The residue to notice first on this phage tail protein is an arginine in one of its strands, because the starting binder meets it with both an opposite charge and a like one: a glutamate forms a salt bridge with it, while an arginine lies against it. Aspartates, a lysine and several greasy side chains share the same face, so a binder here has to satisfy charge and oil together.

Target, phage tail protein: MASIGLRTAKYNPIDYTTKKYKELKDSKVPVLGRLIDAKISEDRNSTKLYADDIIAEKDTSFKGGTVTITVDNVTDETYAEVKGCTITEKEVTDNSEDIAPEIGYGHIVTKIYKGVKSYKVEFLPRIQITKITADRKTKGESIEYNTVSIEASIMELEEEINGMNIGDWKKSETFATLAEAQTYLDGLLTPSK
Starting design, a 63-residue minibinder: SNSSEESEELRYLVEILQSAYEEQKEAIRELRAEGGDFQELLREAEEELARIERHYERARARL

In silico complex, binder last:
């Protein structure tokens, strides 16, 4: 099975006041950047539960995860939003007390299986950036030469957000057309009615 | 502090970009082995490979 081309990484902060993703500007789901690579890694519990020196059961439930997202064409505004830092028109200020917001994240992967092309959406309803590494733009060069690597913790939902259930940590679905995949991903990140 | 941290960050980015480049090459190889009518997708995949390579070379050159 071949997975070809990650095209666009999208996100939207969680608004815990409304229990939805943030209201859209100009009806557009925010774009994180042009995707180079994304890797999702989950951790599972492997703790054995003991009773009276006998293994009573094994717990293999979801423990958490990490996603590493590598993009280019990240704007200062997007950088400031996902990192939780201050931006005034031309100046981005990182402060030691800044807290990255919790966001939803998703992308689309093109898949080929036995001559059939399909489009898989991978969506993480709740992540929080823990590390951001940026190759800064040099004077006079286009943004296309900048690279940003984002490492984020994957968490499950602890309350219903945007109509999704407690415990949800990843959604995925495969579509026959790109348009269907885009509609599904945008719908997930659009604040529910 | 600033040059050592920048070097570590740059090496990290280079490692990520190199891995992404190799994965894209493998995906292209698998697509070619499928055969059939994937010429547009193959062209897009090759363009993406070239894009990854440009980022990799730029990052590596700063080491």
């Amino acid at each position: 099975m071949a997975s070809i081309g990650l095209r666009t990484a999208k996100y939207n902060p969680i608004d815990y006041t409304t229990k939805k993703y943030k209201e859209l500007k100009d009806s557009k789901v925010p774009v994180l950047g042009r995707l180079i690579d994304a890797k999702i890694s989950e951790d599972r519990n492997s703790t054995k539960l003991y009773a009276d020196d006998i293994i009573a059961e094994k717990d293999t439930s979801f423990k958490g995860g990490t996603v590493t997202i590598t993009v280019d064409n990240v704007t200062d505004e997007t950088y400031a939003e996902v990192k939780g830092c201050t931006i005034t028109e031309k100046e981005v200020t990182d402060n030691s007390e800044d807290i990255a917001p919790e966001i939803g994240y998703g992308h689309i992967v093109t898949k080929i299986y036995k001559g059939v092309k399909s489009y898989k959406v991978e969506f993480l309803p709740r992540i929080q950036i823990t590390k951001i590494t940026a190759d800064r733009k040099t004077k006079g060069e286009s943004i296309e030469y900048n690279t940003v690597s984002i490492e984020a913790s994957i968490m499950e939902l602890e309350e219903e957000i945007n109509g999704m259930n407690i415990g949800d940590w990843k959604k995925s679905e495969t579509f026959a057309t790109l348009a269907e995949a885009q509609t599904y991903l945008d719908g997930l990140l659009t604040p529910s009615k | 502090s600033n040059s050592s941290e920048e070097s570590e960050e740059l090496r990290y980015l280079v490692e990520i970009l190199q891995s992404a480049y190799e994965e894209q090459k493998e995906a292209i190889r698998e697509l070619r082995a499928e055969g059939g009518d994937f010429q547009e997708l193959l062209r897009e995949a090759e363009e993406e490979l070239a894009r990854i390579e440009r980022h990799y070379e730029r990052a590596r050159a700063r080491l």

That target residue is Arg34, met by the binder's Glu48 and Arg51. Arg51 also reaches target Asp72, and binder Arg62 pairs with target Asp135. Between these charges, binder Leu31, Phe38 and Leu41 cover target Ile4 and Ile112. The binder is two helices joined by a loop. All structures and binding outcomes here are computed, not measured, and would need experiments to confirm them.

Q: What happens when the starting design, the first parent, takes Leu13Lys + Arg62Glu, one substitution on each helix?

A: The pair is expected to hurt, and the parent stays. In the parent, Leu13 lies against target Thr133 and Asp135, and Arg62 forms a salt bridge with Asp135. The model finds no placement it trusts for either new side chain. Glu62 would bring a negative charge towards a negative aspartate, which probably contributes, though the two changes cannot be separated.

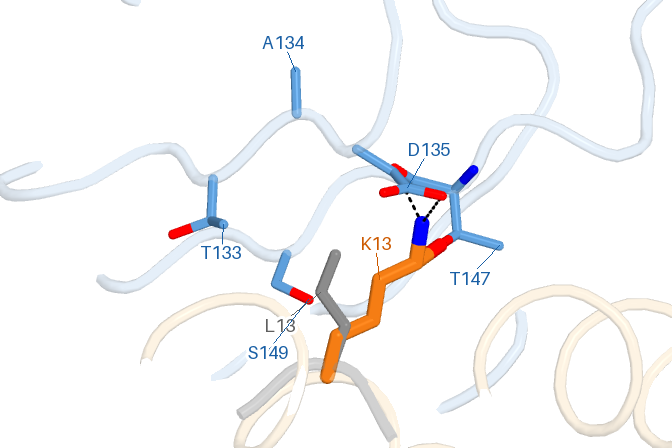
Close-up of Leu13Lys, with the old side chain gray, the new one orange and target residues including Thr133, Asp135 and Ser149 blue. Only one of the repeated predictions is pictured each time, with dashes for its possible hydrogen bonds; the discussion ignores those that don't recur across predictions.

Q: And Phe38Met + Leu41Arg, in the loop and at the start of the second helix?

A: This design comes out behind in the prediction, so the parent is unchanged. Phe38 covers target Ile112 and Gly115, while Leu41 rests on Ile4, Ile112 and Lys117. Neither replacement is placed with confidence. Arg41 would put a positive charge into a largely greasy patch that also holds a target lysine, a likely but unproven reason for the drop.

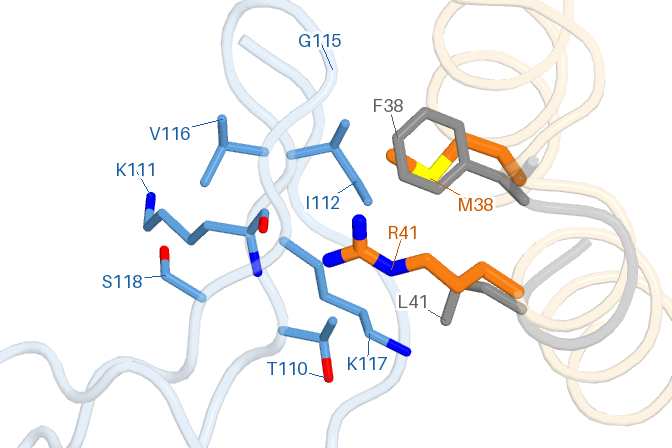
Close-up of Phe38Met and Leu41Arg, the variant laid onto the earlier design's pose, with target residues including Ile112, Gly115 and Lys117.

Q: Does the parent tolerate two smaller nonpolar side chains, Leu13Ala + Phe38Ile?

A: By the model, the result is less likely to bind, and neither substitution is kept. Leu13 touches target Thr133 and Asp135; Phe38 touches Ile112 and Gly115. No reliable pose emerges for Ala13 or Ile38. Both changes remove nonpolar surface, which may weaken the packing, but their shares are unknown.

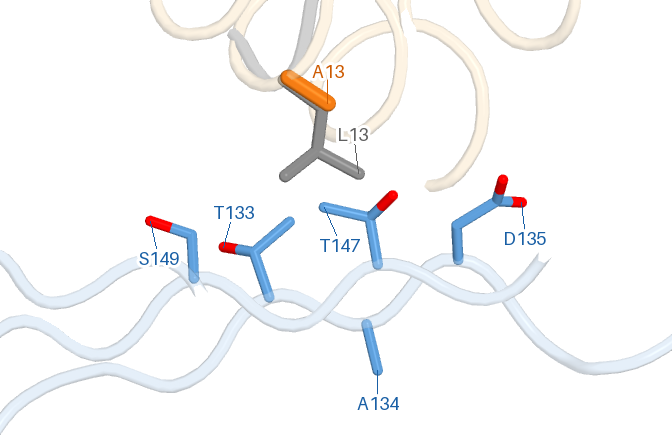
Close-up of Leu13Ala, the variant laid onto the earlier design's pose, with target residues including Thr133, Asp135 and Ser149.

Q: What if position 13 keeps its greasy character and only changes shape, as Leu13Ile alone?

A: The predicted effect is negative, and Leu13 remains in the parent. Its contacts with target Thr133 and Asp135 are replaced by an isoleucine the model cannot place with certainty. The two side chains are equal in size and similarly nonpolar, so the contacts give no clear reason for the loss.

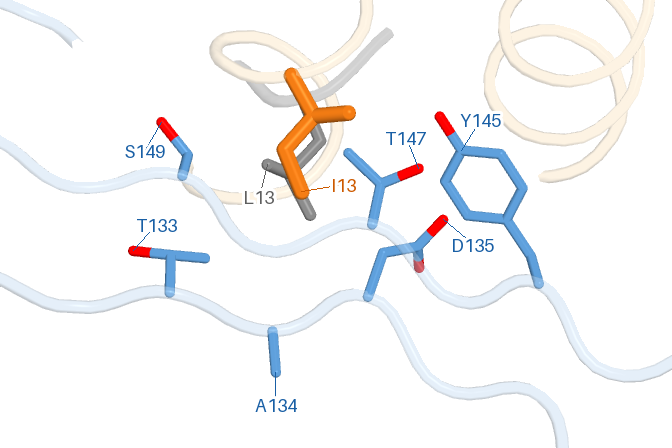
Close-up of Leu13Ile, with target residues including Thr133, Asp135 and Thr147.

Q: How does the parent respond to Ala20Tyr + Arg58Leu, in the middle of the first helix and late in the second?

A: The model ranks this design lower, and the parent carries on as it was. Ala20 sits against target Asp37, whereas Arg58 has no steady contact to lose. Neither new residue gets a dependable position. Tyrosine is far bulkier than alanine and may not fit where Ala20 does, though Arg58Leu could also contribute.

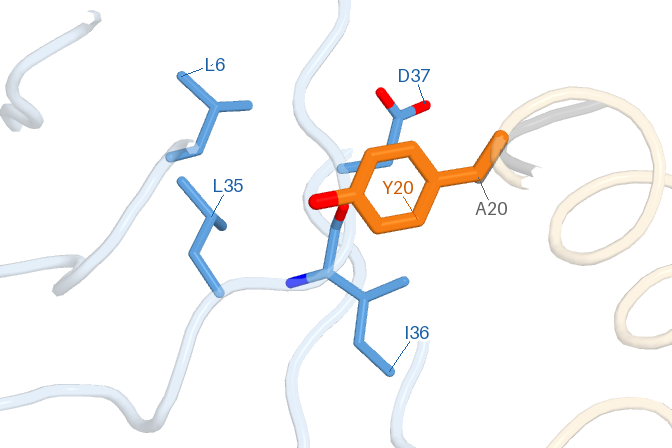
Close-up of Ala20Tyr, the variant laid onto the earlier design's pose, with target residues Leu6, Leu35, Ile36 and Asp37.

Q: Gln24, on the first helix, has no steady contact with the target. What does Gln24Lys do?

A: It comes out far ahead in the prediction and becomes the new parent. The Lys24 side chain now hydrogen-bonds to the backbone of target Ile4. Elsewhere, binder Leu13 gains contact with Ala134, Ala45 with Ile4, and Ile52 with Ile36. As this is a single substitution, the gain belongs to it; the longer, charged side chain probably reaches a polar partner that glutamine did not.

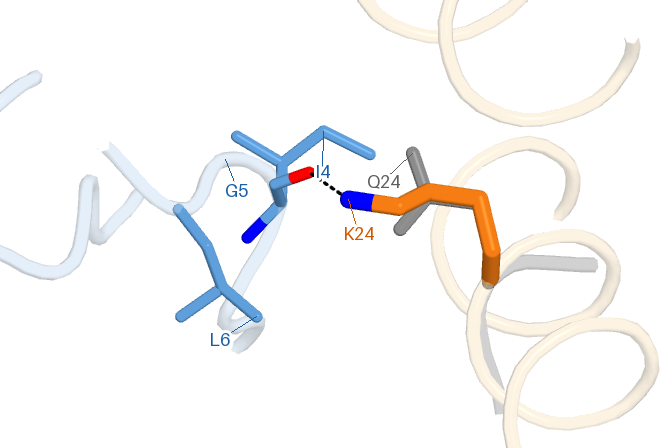
Close-up of Gln24Lys, with target residues Ile4, Gly5 and Leu6.

Q: With Lys24 in the parent, can a smaller polar residue stand in for the histidine on the second helix, as His55Asn?

A: This substitution is expected to hurt badly, and His55 stays. The histidine hydrogen-bonds to target Asp72 and Thr147 and also packs against Asp72. Asn55 has no pose the model trusts. Asparagine is polar too, so polarity alone seems insufficient here; the histidine's larger ring may matter.

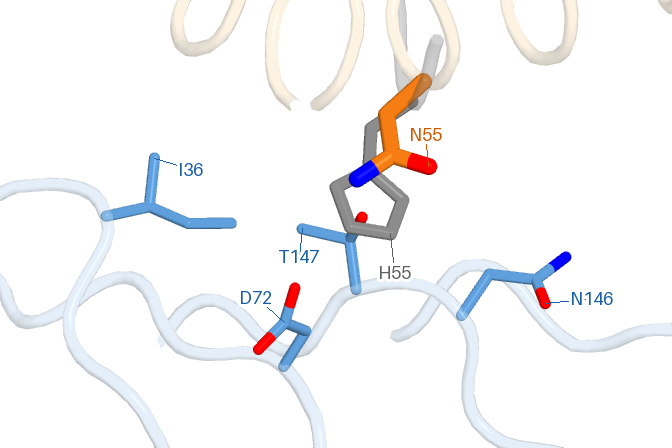
Close-up of His55Asn, the variant laid onto the earlier design's pose, with target residues Ile36, Asp72, Asn146 and Thr147.

Q: What follows from Glu9Lys + Leu13Glu, two substitutions on the same helix?

A: Binding is predicted to be much weaker, and the parent keeps both original residues. Lys9 makes only slight contact with target Thr133, where Glu9 had packed. Leu13 had touched Thr133, Ala134, Asp135 and Ser149; Glu13 hydrogen-bonds to Ser149 but lies close to Asp135. Binder Leu10, Tyr12 and Arg58 lose contacts as well. Repulsion between Glu13 and the target aspartate is a plausible cause, but not an isolated one.

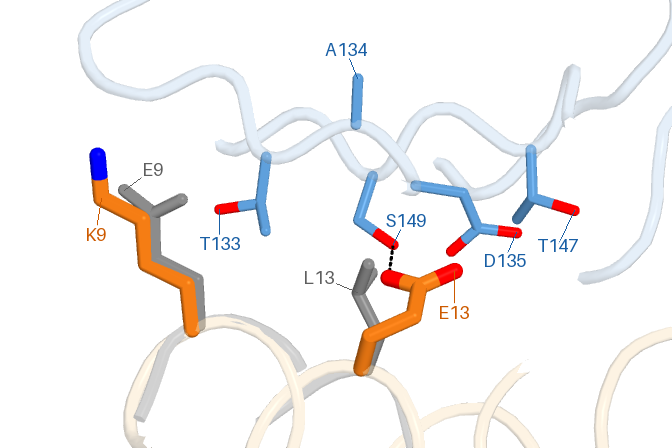
Close-up of Glu9Lys and Leu13Glu, with target residues including Thr133, Asp135 and Ser149.

Q: Isoleucine returns at position 13, this time on the Lys24 parent and with a partner: Glu5Lys + Leu13Ile. What now?

A: This design is more likely to bind, by the model, and both substitutions enter the parent. Position 5 has no steady contact before or after. Ile13 packs on target Thr133 and Thr147, giving up Leu13's contacts with Ala134, Asp135 and Ser149. The contacts do not explain the gain. Leu13Ile alone fell behind on the starting design, so either the changed background or Lys5 may make the difference.

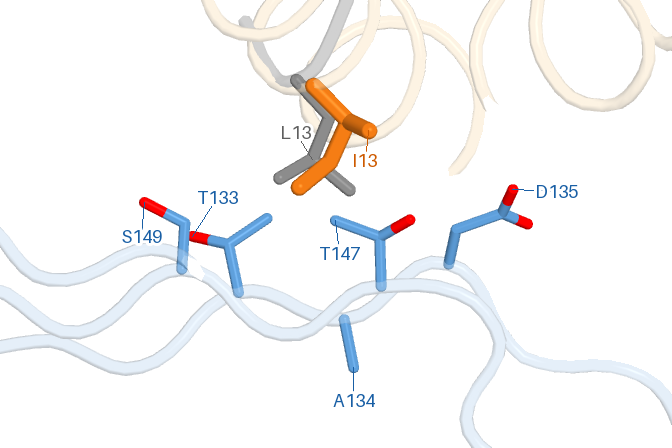
Close-up of Leu13Ile, with target residues Thr133, Ala134, Asp135, Thr147 and Ser149.

Q: What does the parent make of Glu9Pro + Arg51Lys?

A: The predicted effect is strongly negative, so neither is kept. Pro9 hardly meets target Thr133. Lys51 keeps the salt bridge with Asp72 and still sits near Arg34, but it loses Arg51's packing on Arg34 and its hydrogen bond to the Leu35 backbone. New contacts from Ile13 to Asp135 and from Leu17 to Thr147 do not rescue the design, and His55 loses a bond to the Asn146 backbone. Proline tends to disrupt helices, so it may share the blame with the lost arginine contacts.

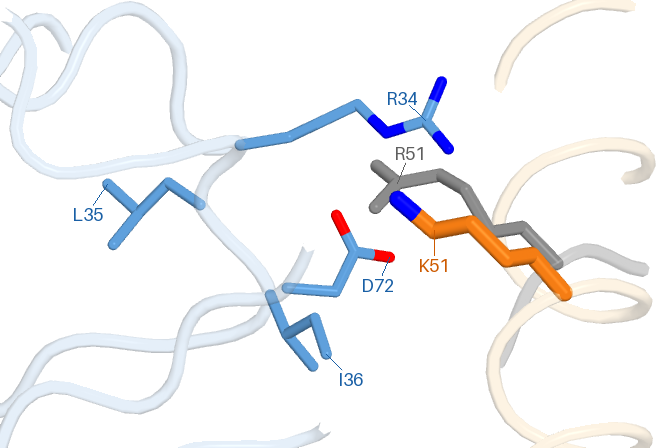
Close-up of Arg51Lys, with target residues Arg34, Leu35, Ile36 and Asp72.

Q: What about Glu44Trp + Arg62Lys, both on the second helix?

A: The pair comes out ahead in the prediction, and the parent now carries Trp44 and Lys62. Glu44 had only a faint contact with target Arg7; Trp44 packs on Ile4, Gly5 and Arg7. Lys62 preserves what Arg62 did, a salt bridge with Asp135 and a hydrogen bond to the Arg136 backbone. Binder Glu48 also gains its salt bridge with Arg34. The broad aromatic surface of tryptophan is the likelier source of the gain, although the two were never tried apart.

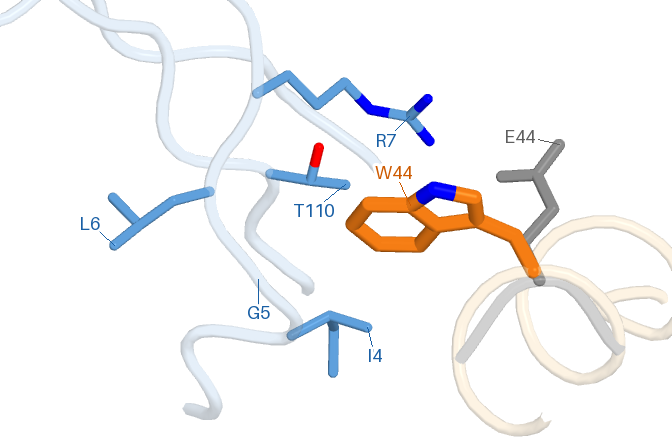
Close-up of Glu44Trp, with target residues Ile4, Gly5, Leu6, Arg7 and Thr110.

Q: Does Phe38Thr + Ala59Lys improve this parent?

A: No; it is less likely to bind, by the model, and the parent holds. Thr38 has little contact with target Ile112 and none with Gly115. Lys59, by contrast, forms a salt bridge with Asp135 and a hydrogen bond to the Tyr145 backbone, and binder Glu34 and Glu40 gain polar contacts too. Leu10 loses Asp135, and His55 loses Asn146. Swapping an aromatic for a small polar residue may cost more than the new polar contacts return.

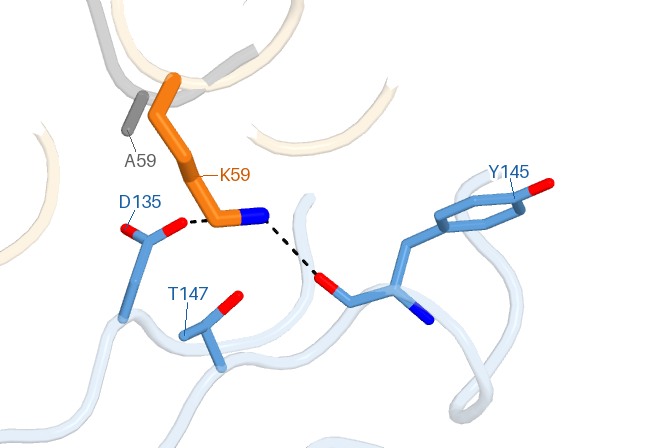
Close-up of Ala59Lys, with target residues Asp135, Tyr145 and Thr147.

Q: And Tyr12His + Arg51Ser?

A: This one falls far behind the parent in the prediction and is dropped. His12 still packs on target Thr133. Ser51 hydrogen-bonds to Arg34 but loses the salt bridge with Asp72 and the bond to the Leu35 backbone. Binder Glu48 loses its salt bridge with Arg34, and Arg58 its contact with Asn146. Serine has no charge to offer Asp72, a likely part of the damage.

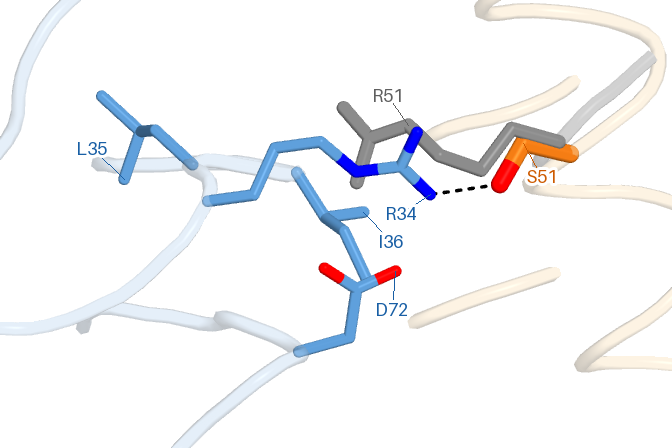
Close-up of Arg51Ser, with target residues Arg34, Leu35, Ile36 and Asp72.

Q: What does reversing a charge near the end of the first helix, Glu30Lys, do?

A: Hardly anything: the prediction puts it level with the parent, which is retained. Glu30 only grazes target Ala2, and Lys30 has no steady contact. His55 loses its hydrogen bond to the Asn146 backbone, yet the overall estimate barely moves. A side chain with so little contact probably has little to lose.

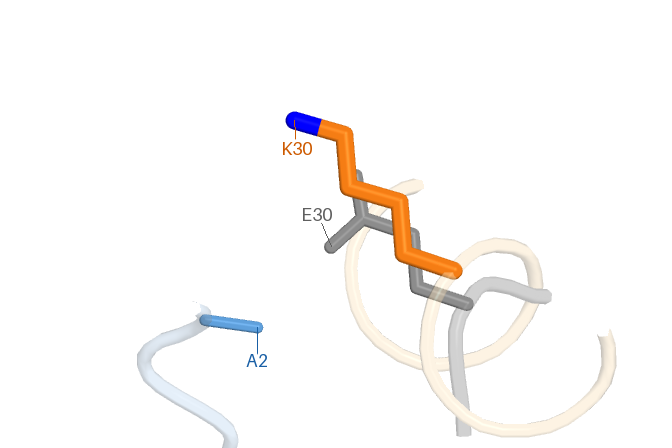
Close-up of Glu30Lys, with target residue Ala2.

Q: Ala59 makes only slight contact with target Asp135. What does Ala59Gln do?

A: It is expected to hurt severely, and alanine stays in the parent. Gln59 has no trustworthy placement, so the contacts offer no firm explanation. Glutamine lacks the charge that let Lys59 pair with Asp135, which may leave its extra length without a use.

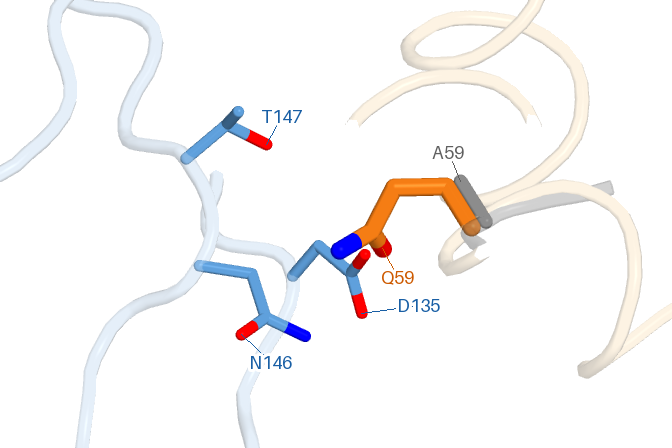
Close-up of Ala59Gln, the variant laid onto the earlier design's pose, with target residues Asp135, Asn146 and Thr147.

Q: What does Leu31Arg do, late in the first helix?

A: The predicted effect is strongly negative, and Leu31 is retained. Leu31 packs on target Ile4; the model cannot settle Arg31 anywhere with confidence. Putting a charge where a greasy side chain met an isoleucine is the probable fault.

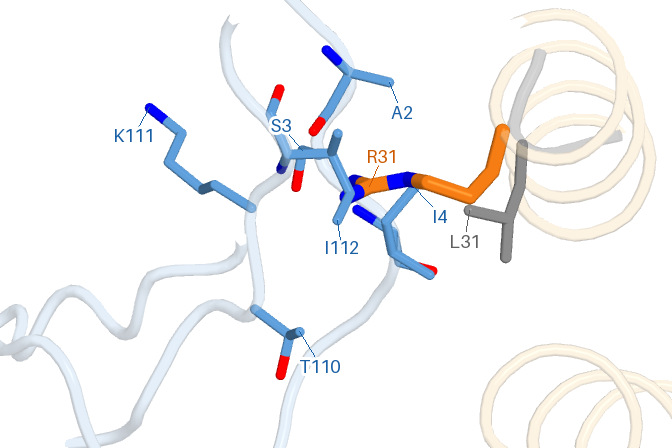
Close-up of Leu31Arg, the variant laid onto the earlier design's pose, with target residues including Ala2, Ile4 and Ile112.

Q: Which design stands at the end?

A: The best is the parent carrying Glu5Lys + Leu13Ile + Gln24Lys + Glu44Trp + Arg62Lys, predicted to bind far better than the starting design.

Final design: SNSSKESEELRYIVEILQSAYEEKKEAIRELRAEGGDFQELLRWAEEELARIERHYERARAKL

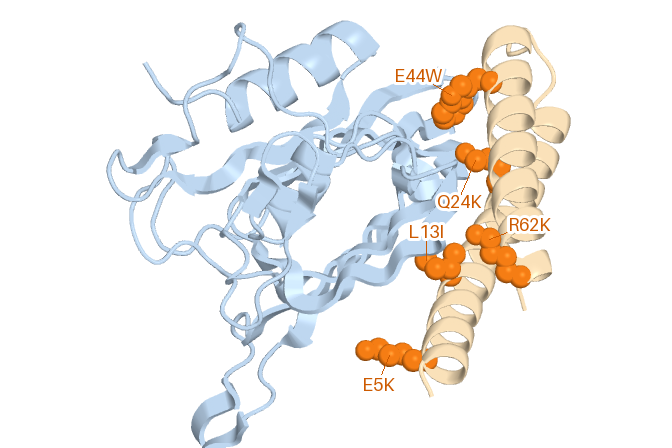
The whole final complex, with the target pale blue, the binder pale orange and the side chains that differ from the start as orange spheres.

Q: What does this target want from a binder?

A: The predictions favor a greasy centre framed by well-matched charges. Around target Ile4 and Ile112, keep Leu31, Phe38 and Leu41 nonpolar: arginine at 31 is predicted to hurt on its own, and every replacement at 38 or 41 sits in a losing design, though always with a partner. Trp44 extends this surface over Ile4, Gly5 and Arg7, while Lys24 adds a hydrogen bond to the Ile4 backbone, the clearest single gain.

For the charges, Arg51 suits Asp72 and the Leu35 backbone; lysine and serine both appear there in much weaker designs, again in company. A positive residue at 62 answers Asp135. His55 looks hard to replace with asparagine. Near Thr133, position 13 seems to want a nonpolar side chain of fair size, with isoleucine's value depending on its surroundings. Avoid placing negative charge beside Asp135, bulk at position 20, glutamine at 59, and proline within the first helix; the evidence on negative charge, on position 20 and on proline comes only from paired substitutions.